The target was a COG4315 family predicted lipoprotein from Pseudomonas. Its binding site consisted largely of loops, with charged side chains beside small nonpolar patches.

Target sequence: MRLLPYLALLSLCSLSACGSAMAPATSAQTDKGPVLVDGKGMTLYTFERDKNGQSLCNGNCLQKWPALLAPDGAQPHGDWTVITRRDGALQWAYKGQPLYTWYQDSKPGETTGDNEGDVWHLARP

Starting minibinder, 88 residues: QKLARKLTKEELIQLYEAMQEMYADLKKKYGKDAKNPKNRRKLRRLRRVARQNRRAYRRFLKAGGSEEEKRKLQKILEENDKEVFDQF

Folding the sequences together gives this model.
Amino acid sequence: MRLLPYLALLSLCSLSACGSAMAPATSAQTDKGPVLVDGKGMTLYTFERDKNGQSLCNGNCLQKWPALLAPDGAQPHGDWTVITRRDGALQWAYKGQPLYTWYQDSKPGETTGDNEGDVWHLARP
Amino acid sequence: QKLARKLTKEELIQLYEAMQEMYADLKKKYGKDAKNPKNRRKLRRLRRVARQNRRAYRRFLKAGGSEEEKRKLQKILEENDKEVFDQF
């Protein structure tokens, strides 16, 4: 009986704590230094043309650079904020910079999107 | 996700401001070597799309953000965003 009330409270607190502990990205070392990576270890990038916390990568751009999507109800925390994309999806931003992956990176550790078109850059911790 | 959603007045204002700022940065970037023919073409394009956006934005503001002018502004912003992306 006592374990069920504590488990329920711990579950609610764990969900809140897991929300904080479930940062959308972590740091990983690469041959180009430390980068942010997503939950699958895939390198994250910023788009130089994004301004004022707005994503300007839409349409065909998204086919090449998938947005780092935030789940419904995601809350900002520390340097992490959530933006609403034009299509209504939520996207994570780090230090005001929306984050993306690169469709041609095939496995963790690859950084082949760096300097693509002179406007795509590795996301740094 | 399937079709572009209708943006709110506030979202359209933020999008317009972000796009005009991005165009200003690109004009500065390509203006450093304006003798390059590719850069001259890009600069002409950037000036045109910035002007088109500004004119649509002024009409939107003058109309008090009416639903009709919201739709027109959003269409122009999206078309010009695609044009710049496809060519830069």

The binder's N-terminal loop lay against target residues R85 to G88. Its helix 1 ran past the target's R49, K51, Q54, L56 and R86, while helix 3 met R86 and C61. All structures and outcomes here were computed, and none was measured in an experiment. Each mutant was made from the current lead, initially the starting design, and compared with it.

## D25->S/D81->Q

Predicted affinity fell with D25->S/D81->Q. Binder D25 in helix 1 had formed a salt bridge with target K51, and D81 in helix 3 another with target R86. The mutant could not be placed reliably on the target. Losing these charge pairs was a plausible cause, though neither substitution was tested alone.

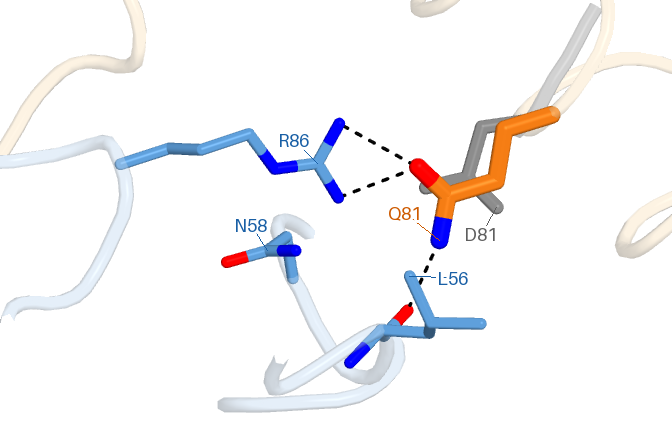
D81->Q near target L56, N58 and R86, with the old side chain gray, the new one orange and target residues blue. The close-ups each come from a single predicted structure, whose polar contacts are dashed; some don't hold up in repeat predictions, and the text doesn't count them.

## M22->W

M22->W was predicted to bind worse. The helix 1 methionine had rested against target R49, K51 and L56, whereas tryptophan gave no dependable binding mode. Its rigid rings may have been too bulky for a space that suited a flexible chain.

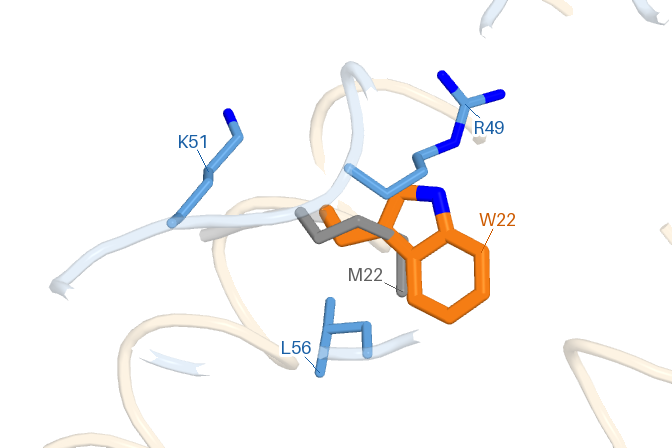
M22->W with target R49, K51 and L56.

## V84->W

V84->W came out behind in the prediction. The valine, in helix 3, had only grazed target R49. Tryptophan offered more surface, but the binder's position became uncertain, leaving no trustworthy contacts to explain the result.

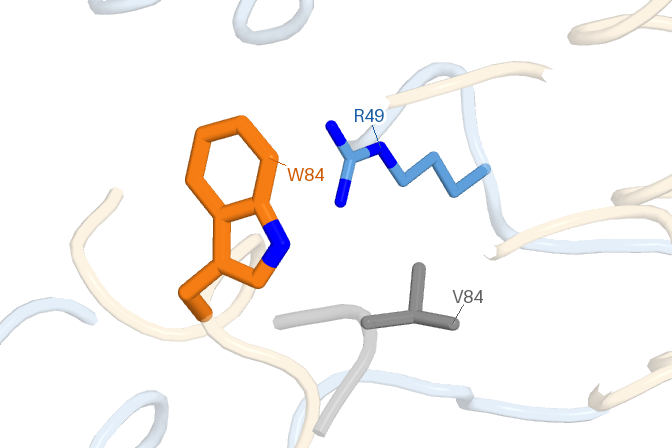
V84->W beside target R49, with the mutant laid onto the earlier design's pose.

## M22->D

M22->D left predicted affinity about level and was not kept. Aspartate preserved methionine's contacts with target R49, K51 and L56 and added a salt bridge to R49, while binder Q14 reached target Q54. The charge pair may have offset the loss of nonpolar surface.

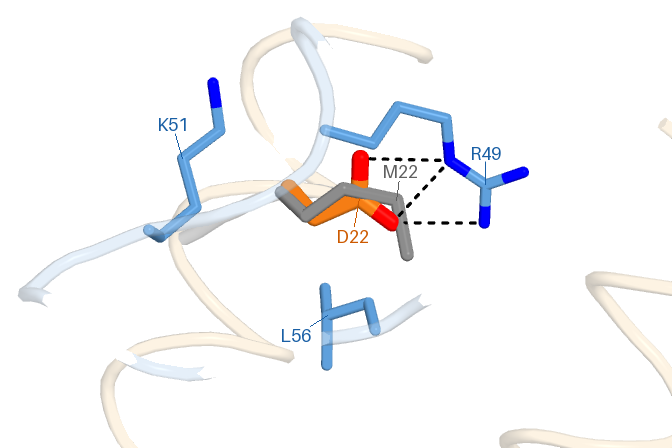
M22->D among target R49, K51 and L56.

## E78->K

Predicted affinity fell sharply with E78->K. The helix 3 glutamate had sat at the edge of target R86, and with lysine no reliable complex emerged. Repulsion between lysine and the nearby arginine was a reasonable explanation.

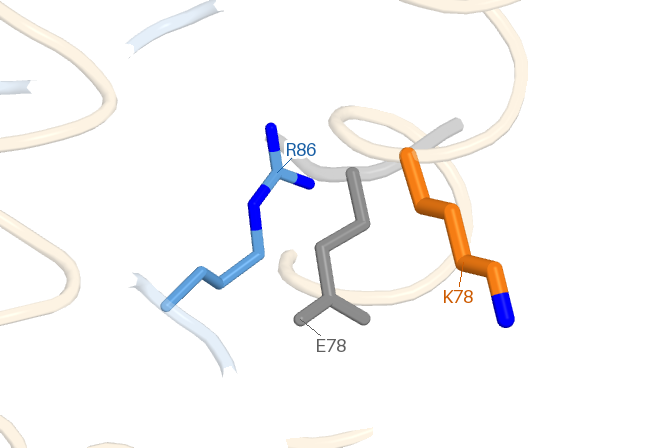
E78->K next to target R86.

## L26->I

L26->I was predicted to bind more tightly and became the current lead. Leucine at this helix 1 position had hardly reached target R49, but isoleucine settled against it. Branching closer to the backbone probably gave a better fit along the arginine side chain.

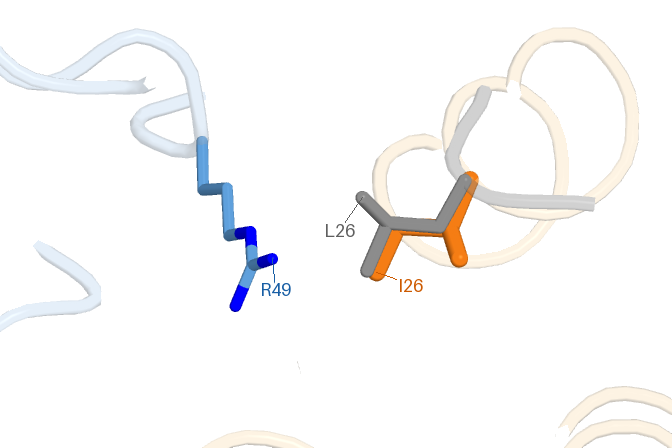
L26->I beside target R49.

## E78->V

E78->V was predicted to bind more weakly. Like glutamate, valine made only marginal contact with target R86. Elsewhere, binder R5 lost its hydrogen bond to that arginine's backbone, and binder L15 lost contact with it too, suggesting an indirect cost.

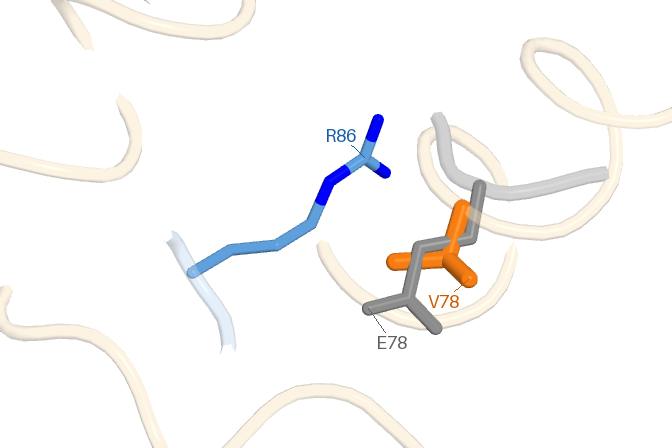
E78->V near target R86.

## R5->Y

With R5->Y, predicted affinity fell. Arginine in the binder's N-terminal loop had hydrogen-bonded to the backbone of target R85 and R86. Tyrosine still lay against R86, D87 and G88 and also touched T84, but made neither bond. Binder K29 lost a hydrogen bond to the target's D118 backbone as well. The added packing apparently could not replace these polar contacts.

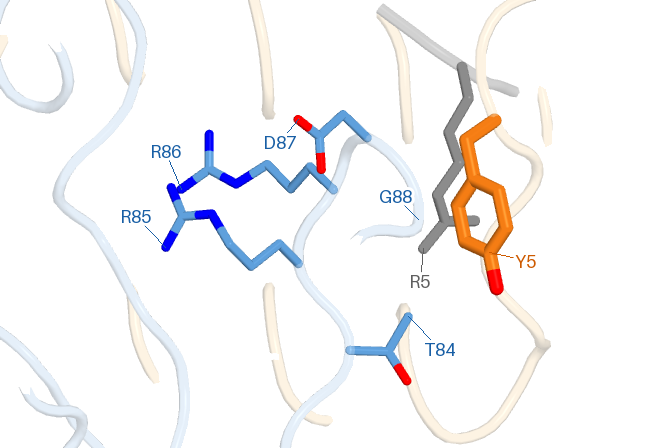
R5->Y with target T84, R85, R86, D87 and G88.

## R5->H/E78->D

R5->H/E78->D came out ahead in the prediction, and both substitutions joined I26 in the current lead. The binder shifted, and H5 traded arginine's hydrogen bonds for one to target D72 and a backbone-to-backbone bond with G88, while resting against L90. Binder D78 formed a salt bridge with target R86, which glutamate had only brushed, and binder Q74 bonded to the R86 backbone. Together these gains seemed to outweigh contacts lost by binder D25 and K29.

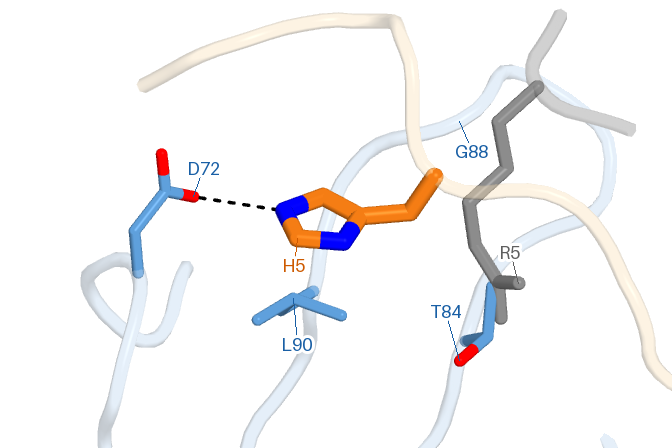
R5->H with target D72, T84, G88 and L90, the old binder laid onto the new pose.

## K2->Y

K2->Y was predicted to bind far worse. Neither residue at this loop position held a lasting contact with the target. However, binder L3 left target A89, and binder H5 lost its bonds to target D72 and G88. The substitution may have changed how the whole loop sat.

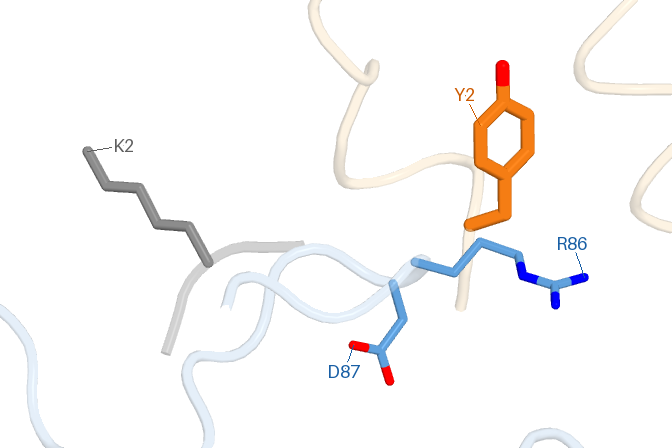
K2->Y with target R86 and D87, the old binder superimposed on the new pose.

## M19->L/D78->V

Predicted affinity rose with M19->L/D78->V, and both were carried forward. In a shifted pose, L19 of helix 1 pressed against target L56 and R86, which methionine had only skimmed. Binder V78 gave up the salt bridge but packed against target R86 and D87, and its backbone bonded to N58. Binder D81 also gained a hydrogen bond to N58.

Valine at 78 had lowered predicted affinity earlier, so its value probably depended on its surroundings, or L19 more than covered its cost.

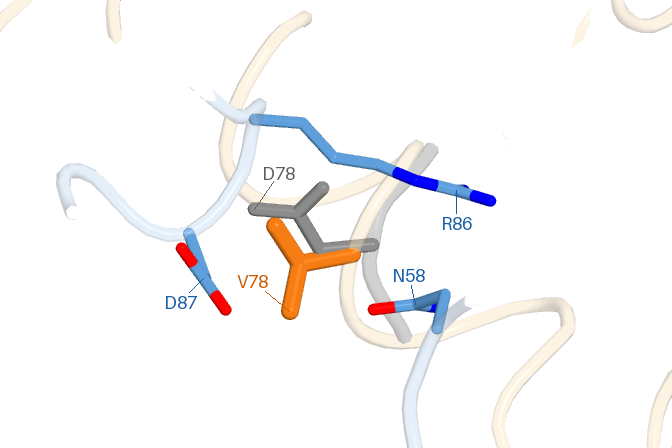
D78->V with target N58, R86 and D87, the old binder laid onto the new pose.

## L77->F

L77->F was predicted to bind better and became the current lead. Both residues bonded to target R86 through their own backbone in helix 3, and binder K82 lost a contact with target G59. The contacts did not explain the gain.

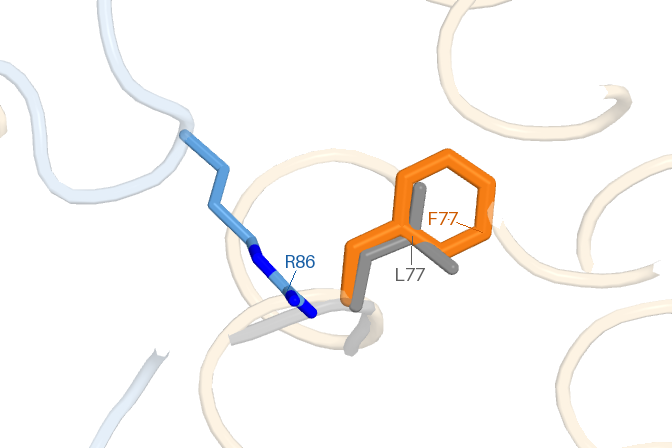
L77->F beside target R86.

## L19->V/Q74->K

L19->V/Q74->K came out far behind in the prediction. The shorter valine scarcely reached target L56 and R86, where leucine had fitted. Lysine in helix 3 lost glutamine's hydrogen bond to the R86 backbone and brought a like charge near that arginine. The binder shifted, gaining contacts at target K51 and N52 but losing hydrogen bonds from its H5, F77 and V78. Either substitution could have loosened the fit around R86.

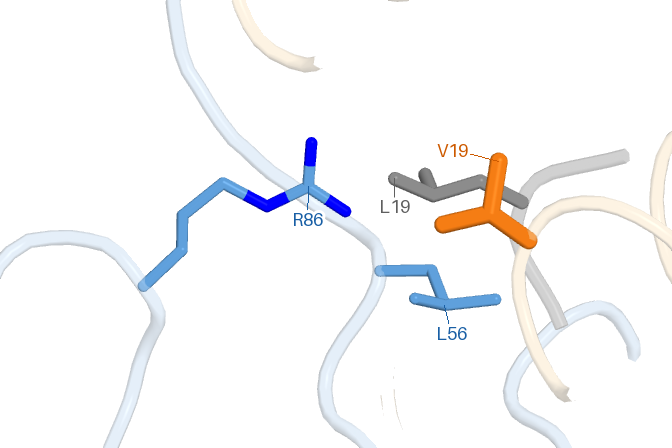
L19->V with target L56 and R86.

## E21->K/I26->E

Predicted affinity fell steeply with E21->K/I26->E, both in helix 1. Binder E21 had lightly touched target K51, and lysine found no stable partner. Binder I26 by now only grazed target R49, whereas glutamate formed a salt bridge with it. That bridge apparently did not compensate for binder L19 leaving target R86, or for the lost backbone bonds of binder F77 and V78.

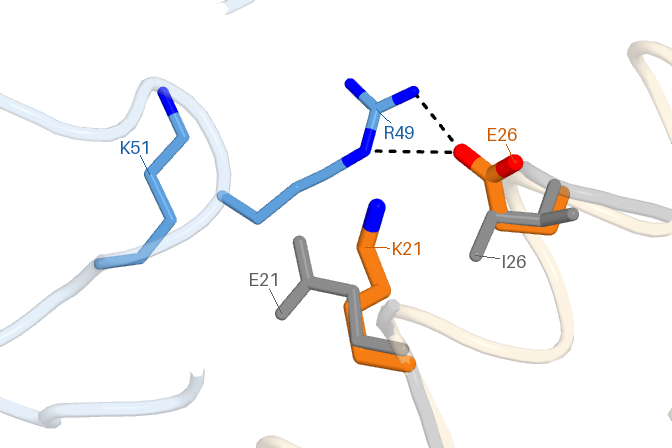
E21->K/I26->E with target R49 and K51.

## L15->M

L15->M was predicted to bind much more weakly. Leucine in helix 1 had leaned on target R86, and the longer methionine also reached Q54 and L56. Meanwhile, binder V78 lost its contacts with target N58 and D87, and binder K82 its backbone bond to target N60. Extra reach from helix 1 may have come at the expense of seating helix 3.

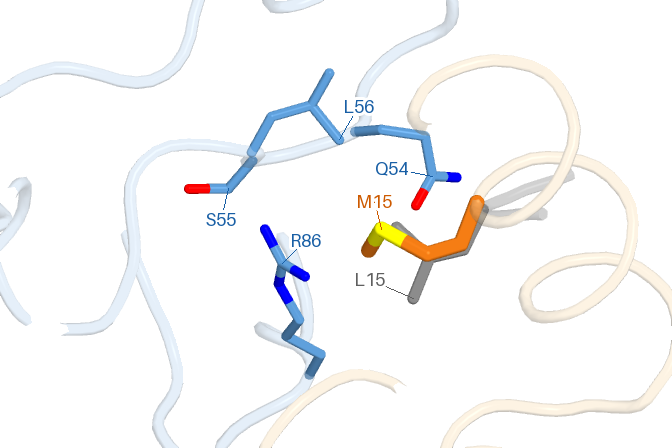
L15->M with target Q54, S55, L56 and R86.

## D81->E/F85->Q

D81->E/F85->Q, both in helix 3, finished far behind in the prediction. Binder E81 kept the salt bridge to target R86 but lacked aspartate's hydrogen bond to N58. Binder F85 had covered target F47 and C61, while polar glutamine touched N60 instead. The binder moved, and its H5 lost the bonds to target D72 and G88. The longer acid, the missing ring or both could have been responsible.

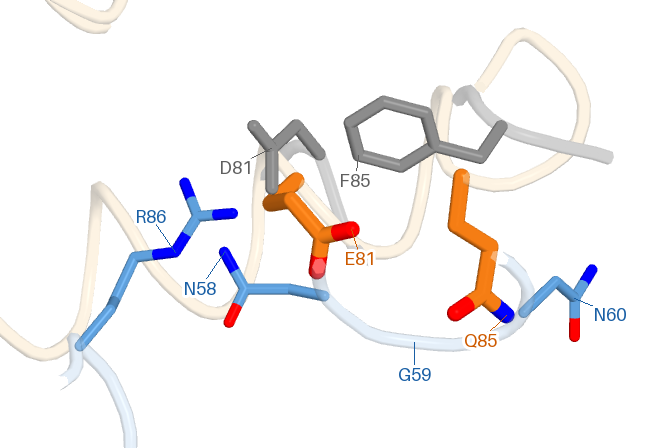
D81->E/F85->Q with target N58, G59, N60 and R86, the old binder laid onto the new pose.

## The final design

The best design was the lead produced by L77->F. It differed from the start by R5->H/M19->L/L26->I/L77->F/E78->V and was predicted to bind far better, with a confidently modelled interface.

Final sequence: QKLAHKLTKEELIQLYEALQEMYADIKKKYGKDAKNPKNRRKLRRLRRVARQNRRAYRRFLKAGGSEEEKRKLQKIFVENDKEVFDQF

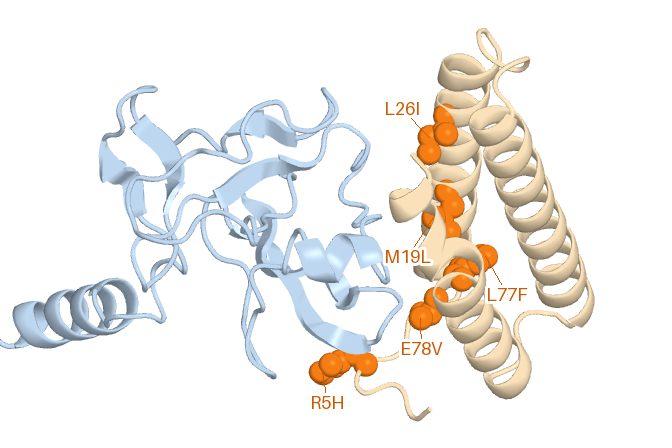
The final complex, with the target pale blue, the binder pale orange and side chains that differ from the start as orange spheres.

The predictions favored a binder that surrounded target R86. Binder L7, L15, L19 and V78 supplied aliphatic packing, Q74 and the F77 backbone supplied hydrogen bonds, and D81 provided a short acid that also reached target N58. On the flanks, the favored design had a hydrogen-bonding histidine at binder position 5 facing target D72 and G88, and an aromatic ring at 85 over target F47 and C61. The evidence for H5, L19, Q74, D81 and F85 came from paired substitutions, whereas isoleucine at 26 and phenylalanine at 77 each raised predicted affinity alone. Binder position 22, beside target R49 and L56, accepted methionine or aspartate.

The predictions disfavored lysine at binder position 78 near target R86, tryptophan at binder positions 22 or 84, tyrosine at 2 or 5, and methionine at 15. New local contacts tended not to pay when helix 3 lost its backbone hydrogen bonds to the target.